Scientist: How does a small helical binder grip a surface where aromatic rings and tiny side chains lie among arginines and lysines? That is the problem posed by this site on a DUF3489 domain-containing protein from Sphingomonadales.

The target sequence, possibly one domain of the protein, is MTKETAAKKMPAKAGADIKKSGAFEQLLTRENGASLDELATATGWQPHSCRAFLTGLRKKGWAIERKKREDGTTIWTGSAPAAAGQA

The starting 72-residue minibinder is SSPKTQRRARRLLAKADADDDVFDRSVPELVNLAIILARDNGVDVDRLMRMSESEFYARLFDAMQRIIAANQ

Predicted complex (target, then binder):
Amino acid sequence: MTKETAAKKMPAKAGADIKKSGAFEQLLTRENGASLDELATATGWQPHSCRAFLTGLRKKGWAIERKKREDGTTIWTGSAPAAAGQA
Amino acid sequence: SSPKTQRRARRLLAKADADDDVFDRSVPELVNLAIILARDNGVDVDRLMRMSESEFYARLFDAMQRIIAANQ
């Protein structure tokens, strides 16, 4: 294969607009979540807009939690809803 | 939109910016104010409403902030 199977062939965040919602969601599902600054950087949104997006995710059924890292930085973590089984 | 609506939104956003719990409690009022401001300023709110809910909130609040900043 001409790609040489290098694990780094993933583009750096696609270099494109992977829909800002997708980048936001990827950051939230990481083990270490994301701070507000990280979320704003990934989307280009103001802090208020990032907080609003989190509210939207909660309304879509995401389990969003606010936590602190060991250095005291406030982060958010999230899990996508399990849509199946909604009775 | 009325300057009263803009002032109320600006005040509530500033208060909510200081505390994440205040922000979460203020969302219903902020959304209502943001829709009023957006429609009065030519933003296509119906298009935003057709987006995912998370994108709707983010883009709506972005529009609200831009309107407030432009009229400061």

Colleague: Greasy surfaces need covering, and charges need partners or water. Structures and binding effects alike are evaluated in silico here, not measured.

Scientist: Take D20V in binder helix 2 with Y57H in helix 4.

Colleague: That design ranks worse than the start. Asp20 forms a salt bridge with target Arg51 and lies against target Arg66 and Trp76, while Tyr57 covers target Ala52, Gly56 and Lys59. The variant has no reliable placement. Valine drops the charge and histidine shrinks the ring, so either could be responsible.

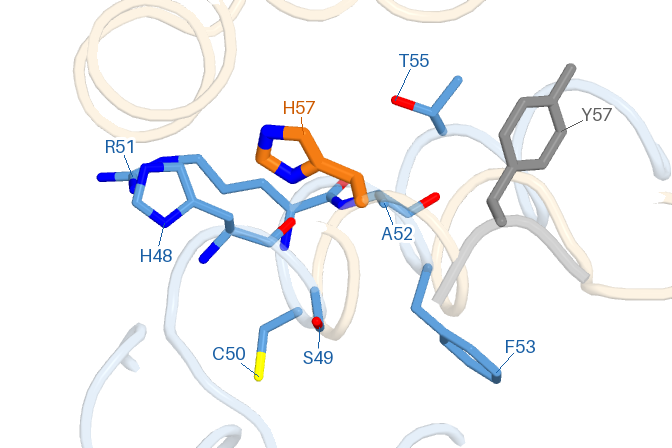
Y57H near target Ala52, Phe53 and Thr55, with the old side chain gray, the new one orange and target residues blue. Throughout, dashed lines are the polar contacts of just the one model drawn; a bond that most other predictions lack is treated as absent in the text.

Scientist: What about S54P, in helix 4?

Colleague: It is predicted to bind far better and becomes the running best. Proline keeps serine's contacts with target Phe53, Gly56 and Leu57 and adds target Lys60. Binder Gln65 also gains a hydrogen bond to target Ser49. A compact nonpolar side chain probably suits this greasy patch better than a hydroxyl does.

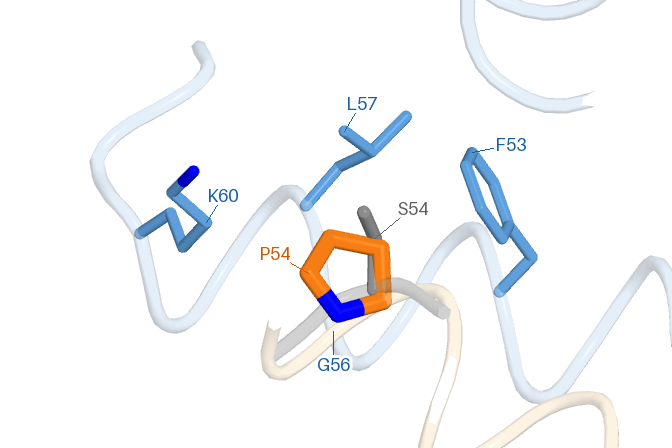
S54P beside target Phe53, Gly56, Leu57 and Lys60.

Scientist: With Pro54 carried forward, how do L13R in helix 1 and D62A in helix 4 fare?

Colleague: They rank far worse. Leu13 rests on target His48, and Asp62 hydrogen-bonds to target Gln46 and Ser49. Alanine cannot make side-chain hydrogen bonds and arginine adds charge, but the modelled complex is too uncertain to show which matters.

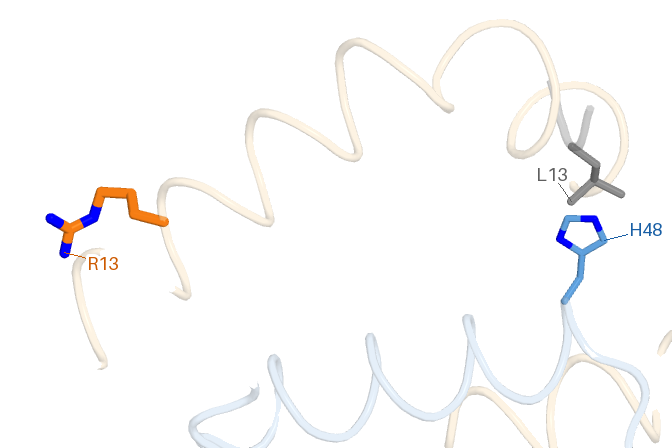
L13R beside target His48.

Scientist: And L13G with D19K, in a binder loop?

Colleague: This design underperforms badly in silico and finds no dependable orientation. Glycine removes the side chain touching target His48 and may loosen the helix. Asp19 has no steady target contact, though reversing its charge near a basic surface could also hurt.

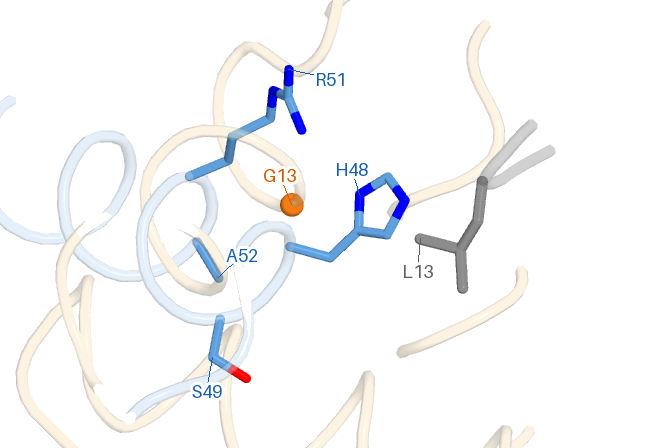
L13G near target His48, Ser49, Arg51 and Ala52.

Scientist: What does F23E do in helix 2?

Colleague: Predicted binding is far worse. Phe23 lies against target Arg51 and Ala52, whereas the glutamate design cannot be placed with confidence. A nearby arginine might seem to invite an acid, but the ring's packing appears more valuable.

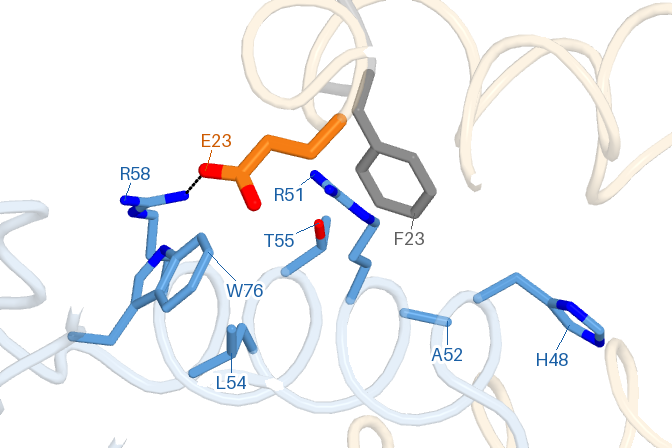
F23E among target His48, Arg51, Ala52 and Thr55.

Scientist: How about L13F with E53M, in helix 4?

Colleague: The pair ranks far below the running best. Leu13 contacts target His48, while Glu53 only grazes target Gly56, Lys59 and Lys60. The new contacts are unresolved, so added bulk at 13 and lost charge at 53 both remain possible causes.

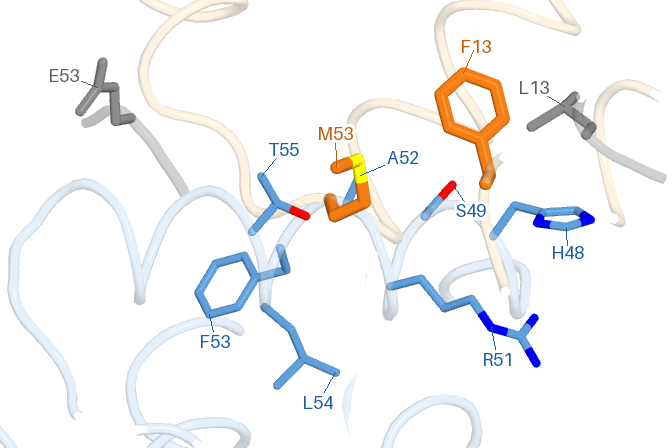
E53M and L13F with target His48, Arg51, Ala52 and Thr55.

Scientist: And V27Q, in helix 2?

Colleague: It is predicted to bind far worse. Val27 sits against target Thr55, and with glutamine no convincing complex emerges. A polar amide is presumably a poor partner for threonine's methyl group.

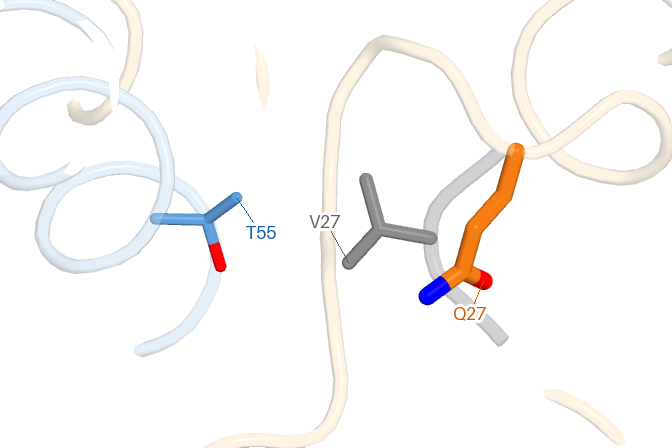
V27Q beside target Thr55.

Scientist: Suppose L13M comes with D21L, in helix 2.

Colleague: That ranks far worse, with the binding geometry left uncertain. Methionine replaces the branched leucine against target His48, and Leu21 cannot keep Asp21's salt bridge to target Arg66. The two effects cannot be separated.

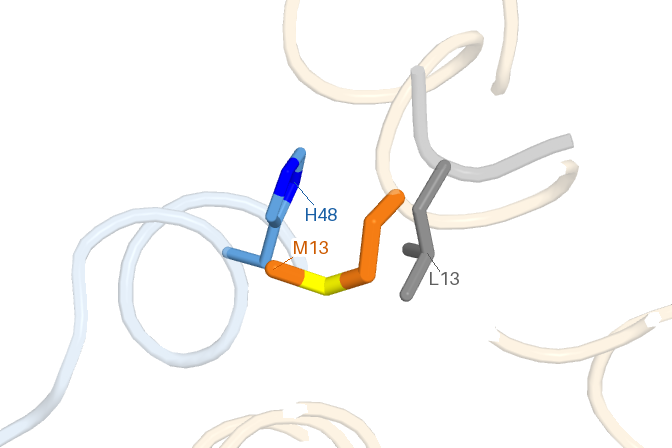
L13M beside target His48.

Scientist: What happens with Y57R?

Colleague: It underperforms heavily in silico. Tyr57 spreads across target Ala52, Thr55, Gly56 and Lys59, while the arginine design has no trustworthy fit. Trading a flat ring for a positive charge near that lysine is a likely cause.

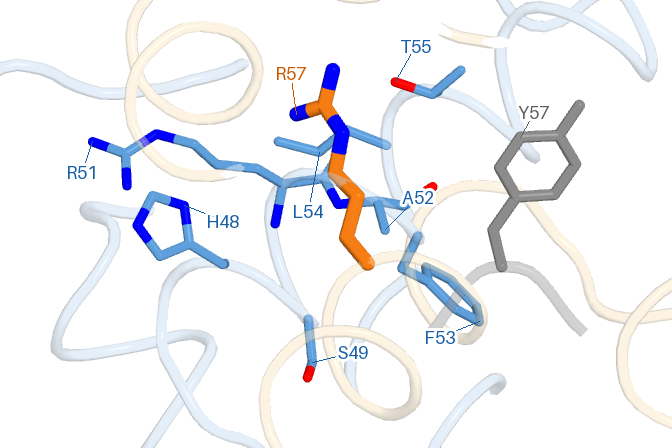
Y57R near target Arg51, Ala52, Phe53 and Thr55.

Scientist: And P54W with A58L, both in helix 4?

Colleague: Together they rank far worse. Pro54 and Ala58 both touch target Phe53, and Ala58 also meets target Trp45. Both replacements are larger, so crowding is plausible, though there is no reliable structure to confirm it.

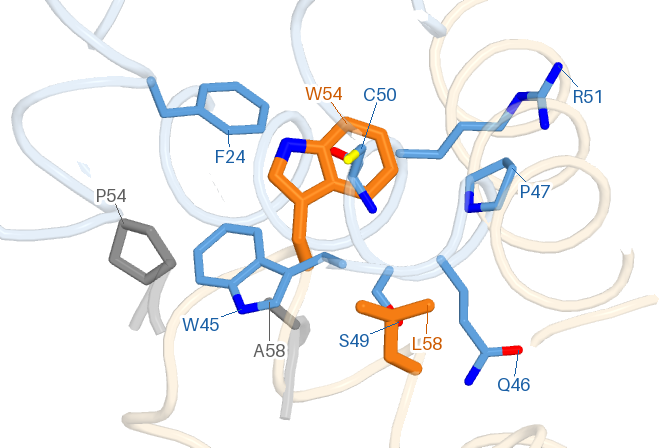
P54W and A58L near target Phe24, Trp45, Gln46 and Ser49.

Scientist: How does V27A compare?

Colleague: It is predicted to bind far worse. Alanine hardly reaches target Thr55, which valine rests on, and binder Gln65 loses its hydrogen bond to target Ser49. Taken with glutamine, this suggests that position 27 needs both reach and nonpolar character.

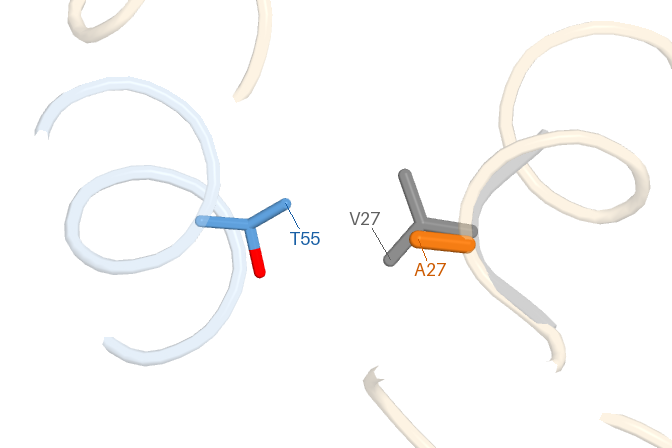
V27A beside target Thr55.

Scientist: What about V27F with E55L, in helix 4?

Colleague: This design outperforms the running best in silico and replaces it. Phe27 keeps target Thr55 and adds target Ala52 and Lys59. Where Glu55 only brushes target Phe53, Leu55 nestles against the target's Asp17, Ser21, Trp45 and Phe53. Binder Phe61 also reaches target His48. Broader nonpolar contact probably helps, but neither substitution can take the credit alone.

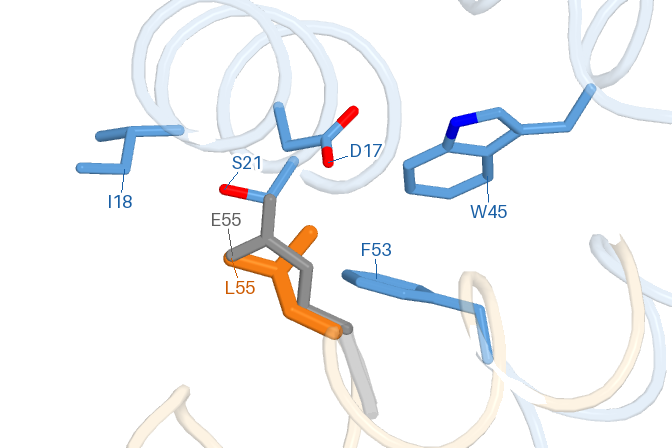
E55L among target Asp17, Ile18, Ser21, Trp45 and Phe53.

Scientist: Keeping Phe27, Pro54 and Leu55, what does F23Y do?

Colleague: It ranks worse. Phe23 lies against target His48, Arg51 and Ala52. Tyrosine still packs against the first two and hydrogen-bonds to the target backbone at His48 and Ala52, while binder Ala16 gains a backbone hydrogen bond to target Arg51. However, binder Leu13 and Asp17 lose their hydrogen bonds to target His48. Accommodating the hydroxyl seems to cost more than it returns.

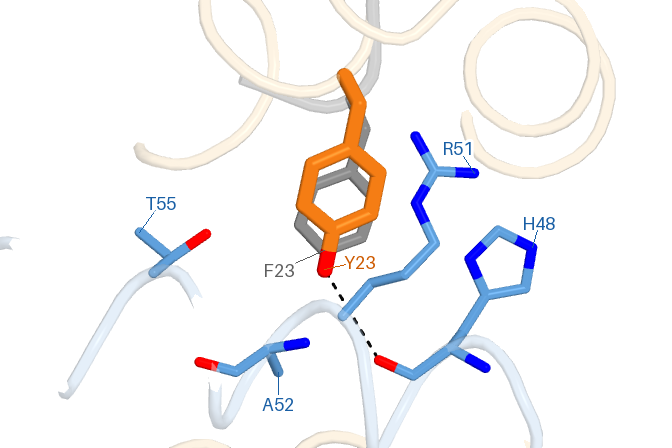
F23Y among target His48, Arg51, Ala52 and Thr55.

Scientist: And the substitution Y57W?

Colleague: Predicted binding is worse. Of tyrosine's target partners, tryptophan keeps Ala52 and loses Gly56 and Lys59. New contacts appear elsewhere, including a salt bridge from binder Asp24 to target Arg58, but target His48 loses its hydrogen bonds to binder Leu13 and Asp17 and its packing with binder Phe23. The larger ring apparently fits less well.

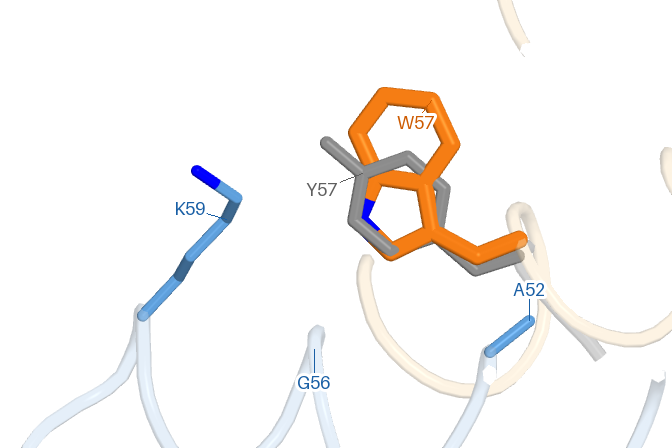
Y57W beside target Ala52, Gly56 and Lys59.

Scientist: How does D62V fare?

Colleague: It ranks far worse, and the binder's position becomes unclear. Asp62 makes backbone hydrogen bonds with target Gln46 and Ser49, plus a further hydrogen bond to that glutamine. Valine has no polar side-chain atoms, and its branching also suits helices poorly, so either might contribute.

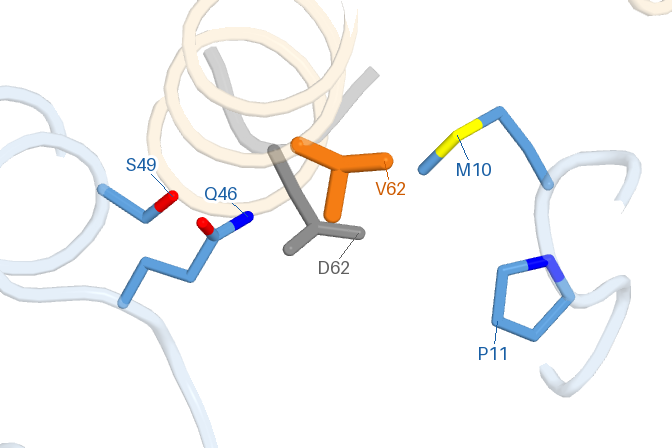
D62V near target Met10, Pro11, Gln46 and Ser49.

Scientist: And D62L at the same position?

Colleague: It also underperforms by a wide margin in silico, with no credible arrangement on the target. Leucine is comfortable in helices, so the shared problem is more likely the loss of aspartate's hydrogen bonding around target Gln46 and Ser49.

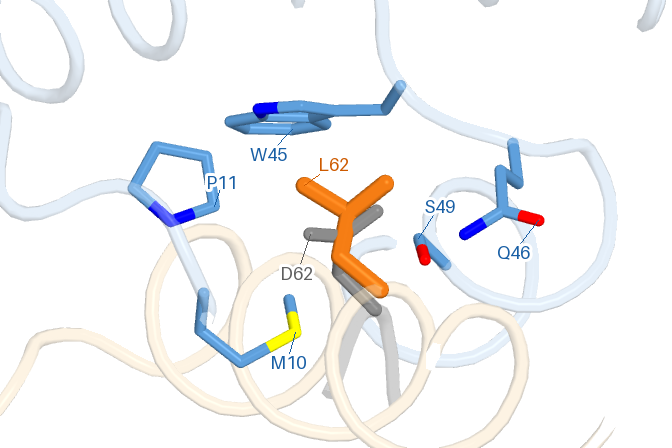
D62L near target Trp45, Gln46 and Ser49.

Scientist: What about P54A with Q65G, both in helix 4?

Colleague: The design ranks about the same, so the running best stays. Ala54 keeps target Phe53, Gly56 and Leu57 but loses target Lys60. Gly65 gives up glutamine's hydrogen bond to target Ser49 and only skims target Gln46 and His48. That histidine loses other binder contacts too, while gaining a backbone hydrogen bond from binder Phe61. The contacts don't explain the tie, but it suggests that proline itself is not essential.

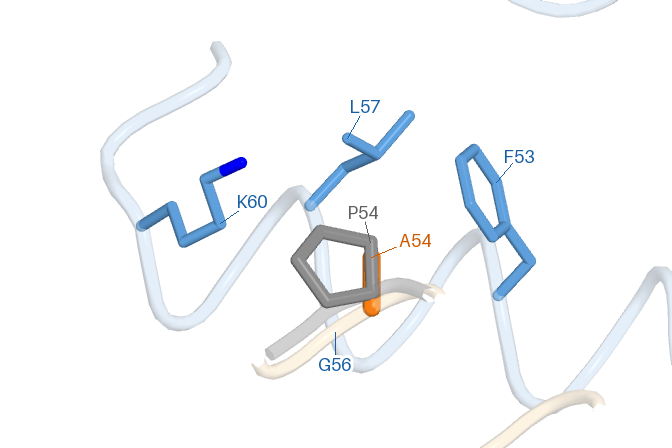
P54A beside target Phe53, Gly56, Leu57 and Lys60.

Scientist: And E53D with L55N?

Colleague: They are predicted to bind far worse. Glu53 touches target Lys59 and Lys60, while the shorter aspartate reaches only the latter. Asn55 loses target Trp45 and scarcely meets leucine's other partners. Contacts to target His48 also drop away, although binder Asp17 gains a backbone hydrogen bond to target Arg51. Lost nonpolar packing at 55 is plausible as a cause, but is not isolated.

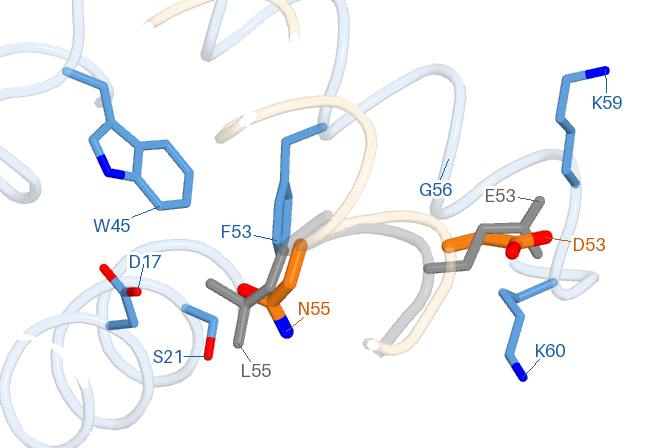
L55N and E53D with target Trp45, Phe53, Lys59 and Lys60.

Scientist: What does L13Y do?

Colleague: It ranks far worse. Like leucine, tyrosine touches target His48, and a new hydrogen bond to it replaces the backbone one. Yet binder Phe23 and Phe61 lose their packing against that histidine, and binder Leu55 loses target Phe53. The ring may shift how the whole binder sits.

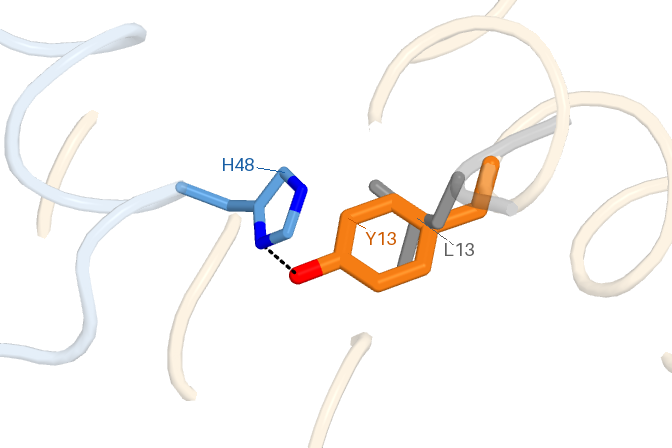
L13Y beside target His48.

Scientist: Which design comes out on top?

Colleague: The one carrying V27F, S54P and E55L, which ranks far better than the start and has a confidently predicted interface.

Its sequence is SSPKTQRRARRLLAKADADDDVFDRSFPELVNLAIILARDNGVDVDRLMRMSEPLFYARLFDAMQRIIAANQ

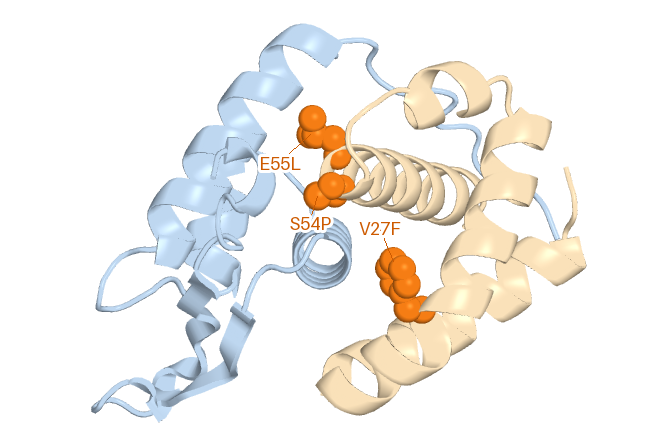
The whole final complex, with the target pale blue, the binder pale orange and side chains differing from the start as orange spheres.

Scientist: So what does this target want from a binder?

Colleague: The predictions favor a closely fitted nonpolar core from helices 2 and 4. That means a compact residue at binder position 54, Leu55 and probably a small Ala58 against the target's Trp45 and Phe53 patch. Binder Phe23, Phe27, Tyr57 and Phe61 surround target Ala52, and binder Leu13 rests on target His48. Around that core, they favor keeping binder Asp62 for target Gln46 and Ser49 and, less certainly, binder Asp20 and Asp21 near the target's arginines.

They disfavor glutamate or tyrosine at binder position 23, a tiny or polar residue at 27, arginine or tryptophan at 57, tyrosine at 13 and nonpolar residues at 62. Paired substitutions also caution against bulk at 54 and 58 and polarity at 55. In these models, a new hydrogen bond is a poor trade when it disturbs the contacts around target His48.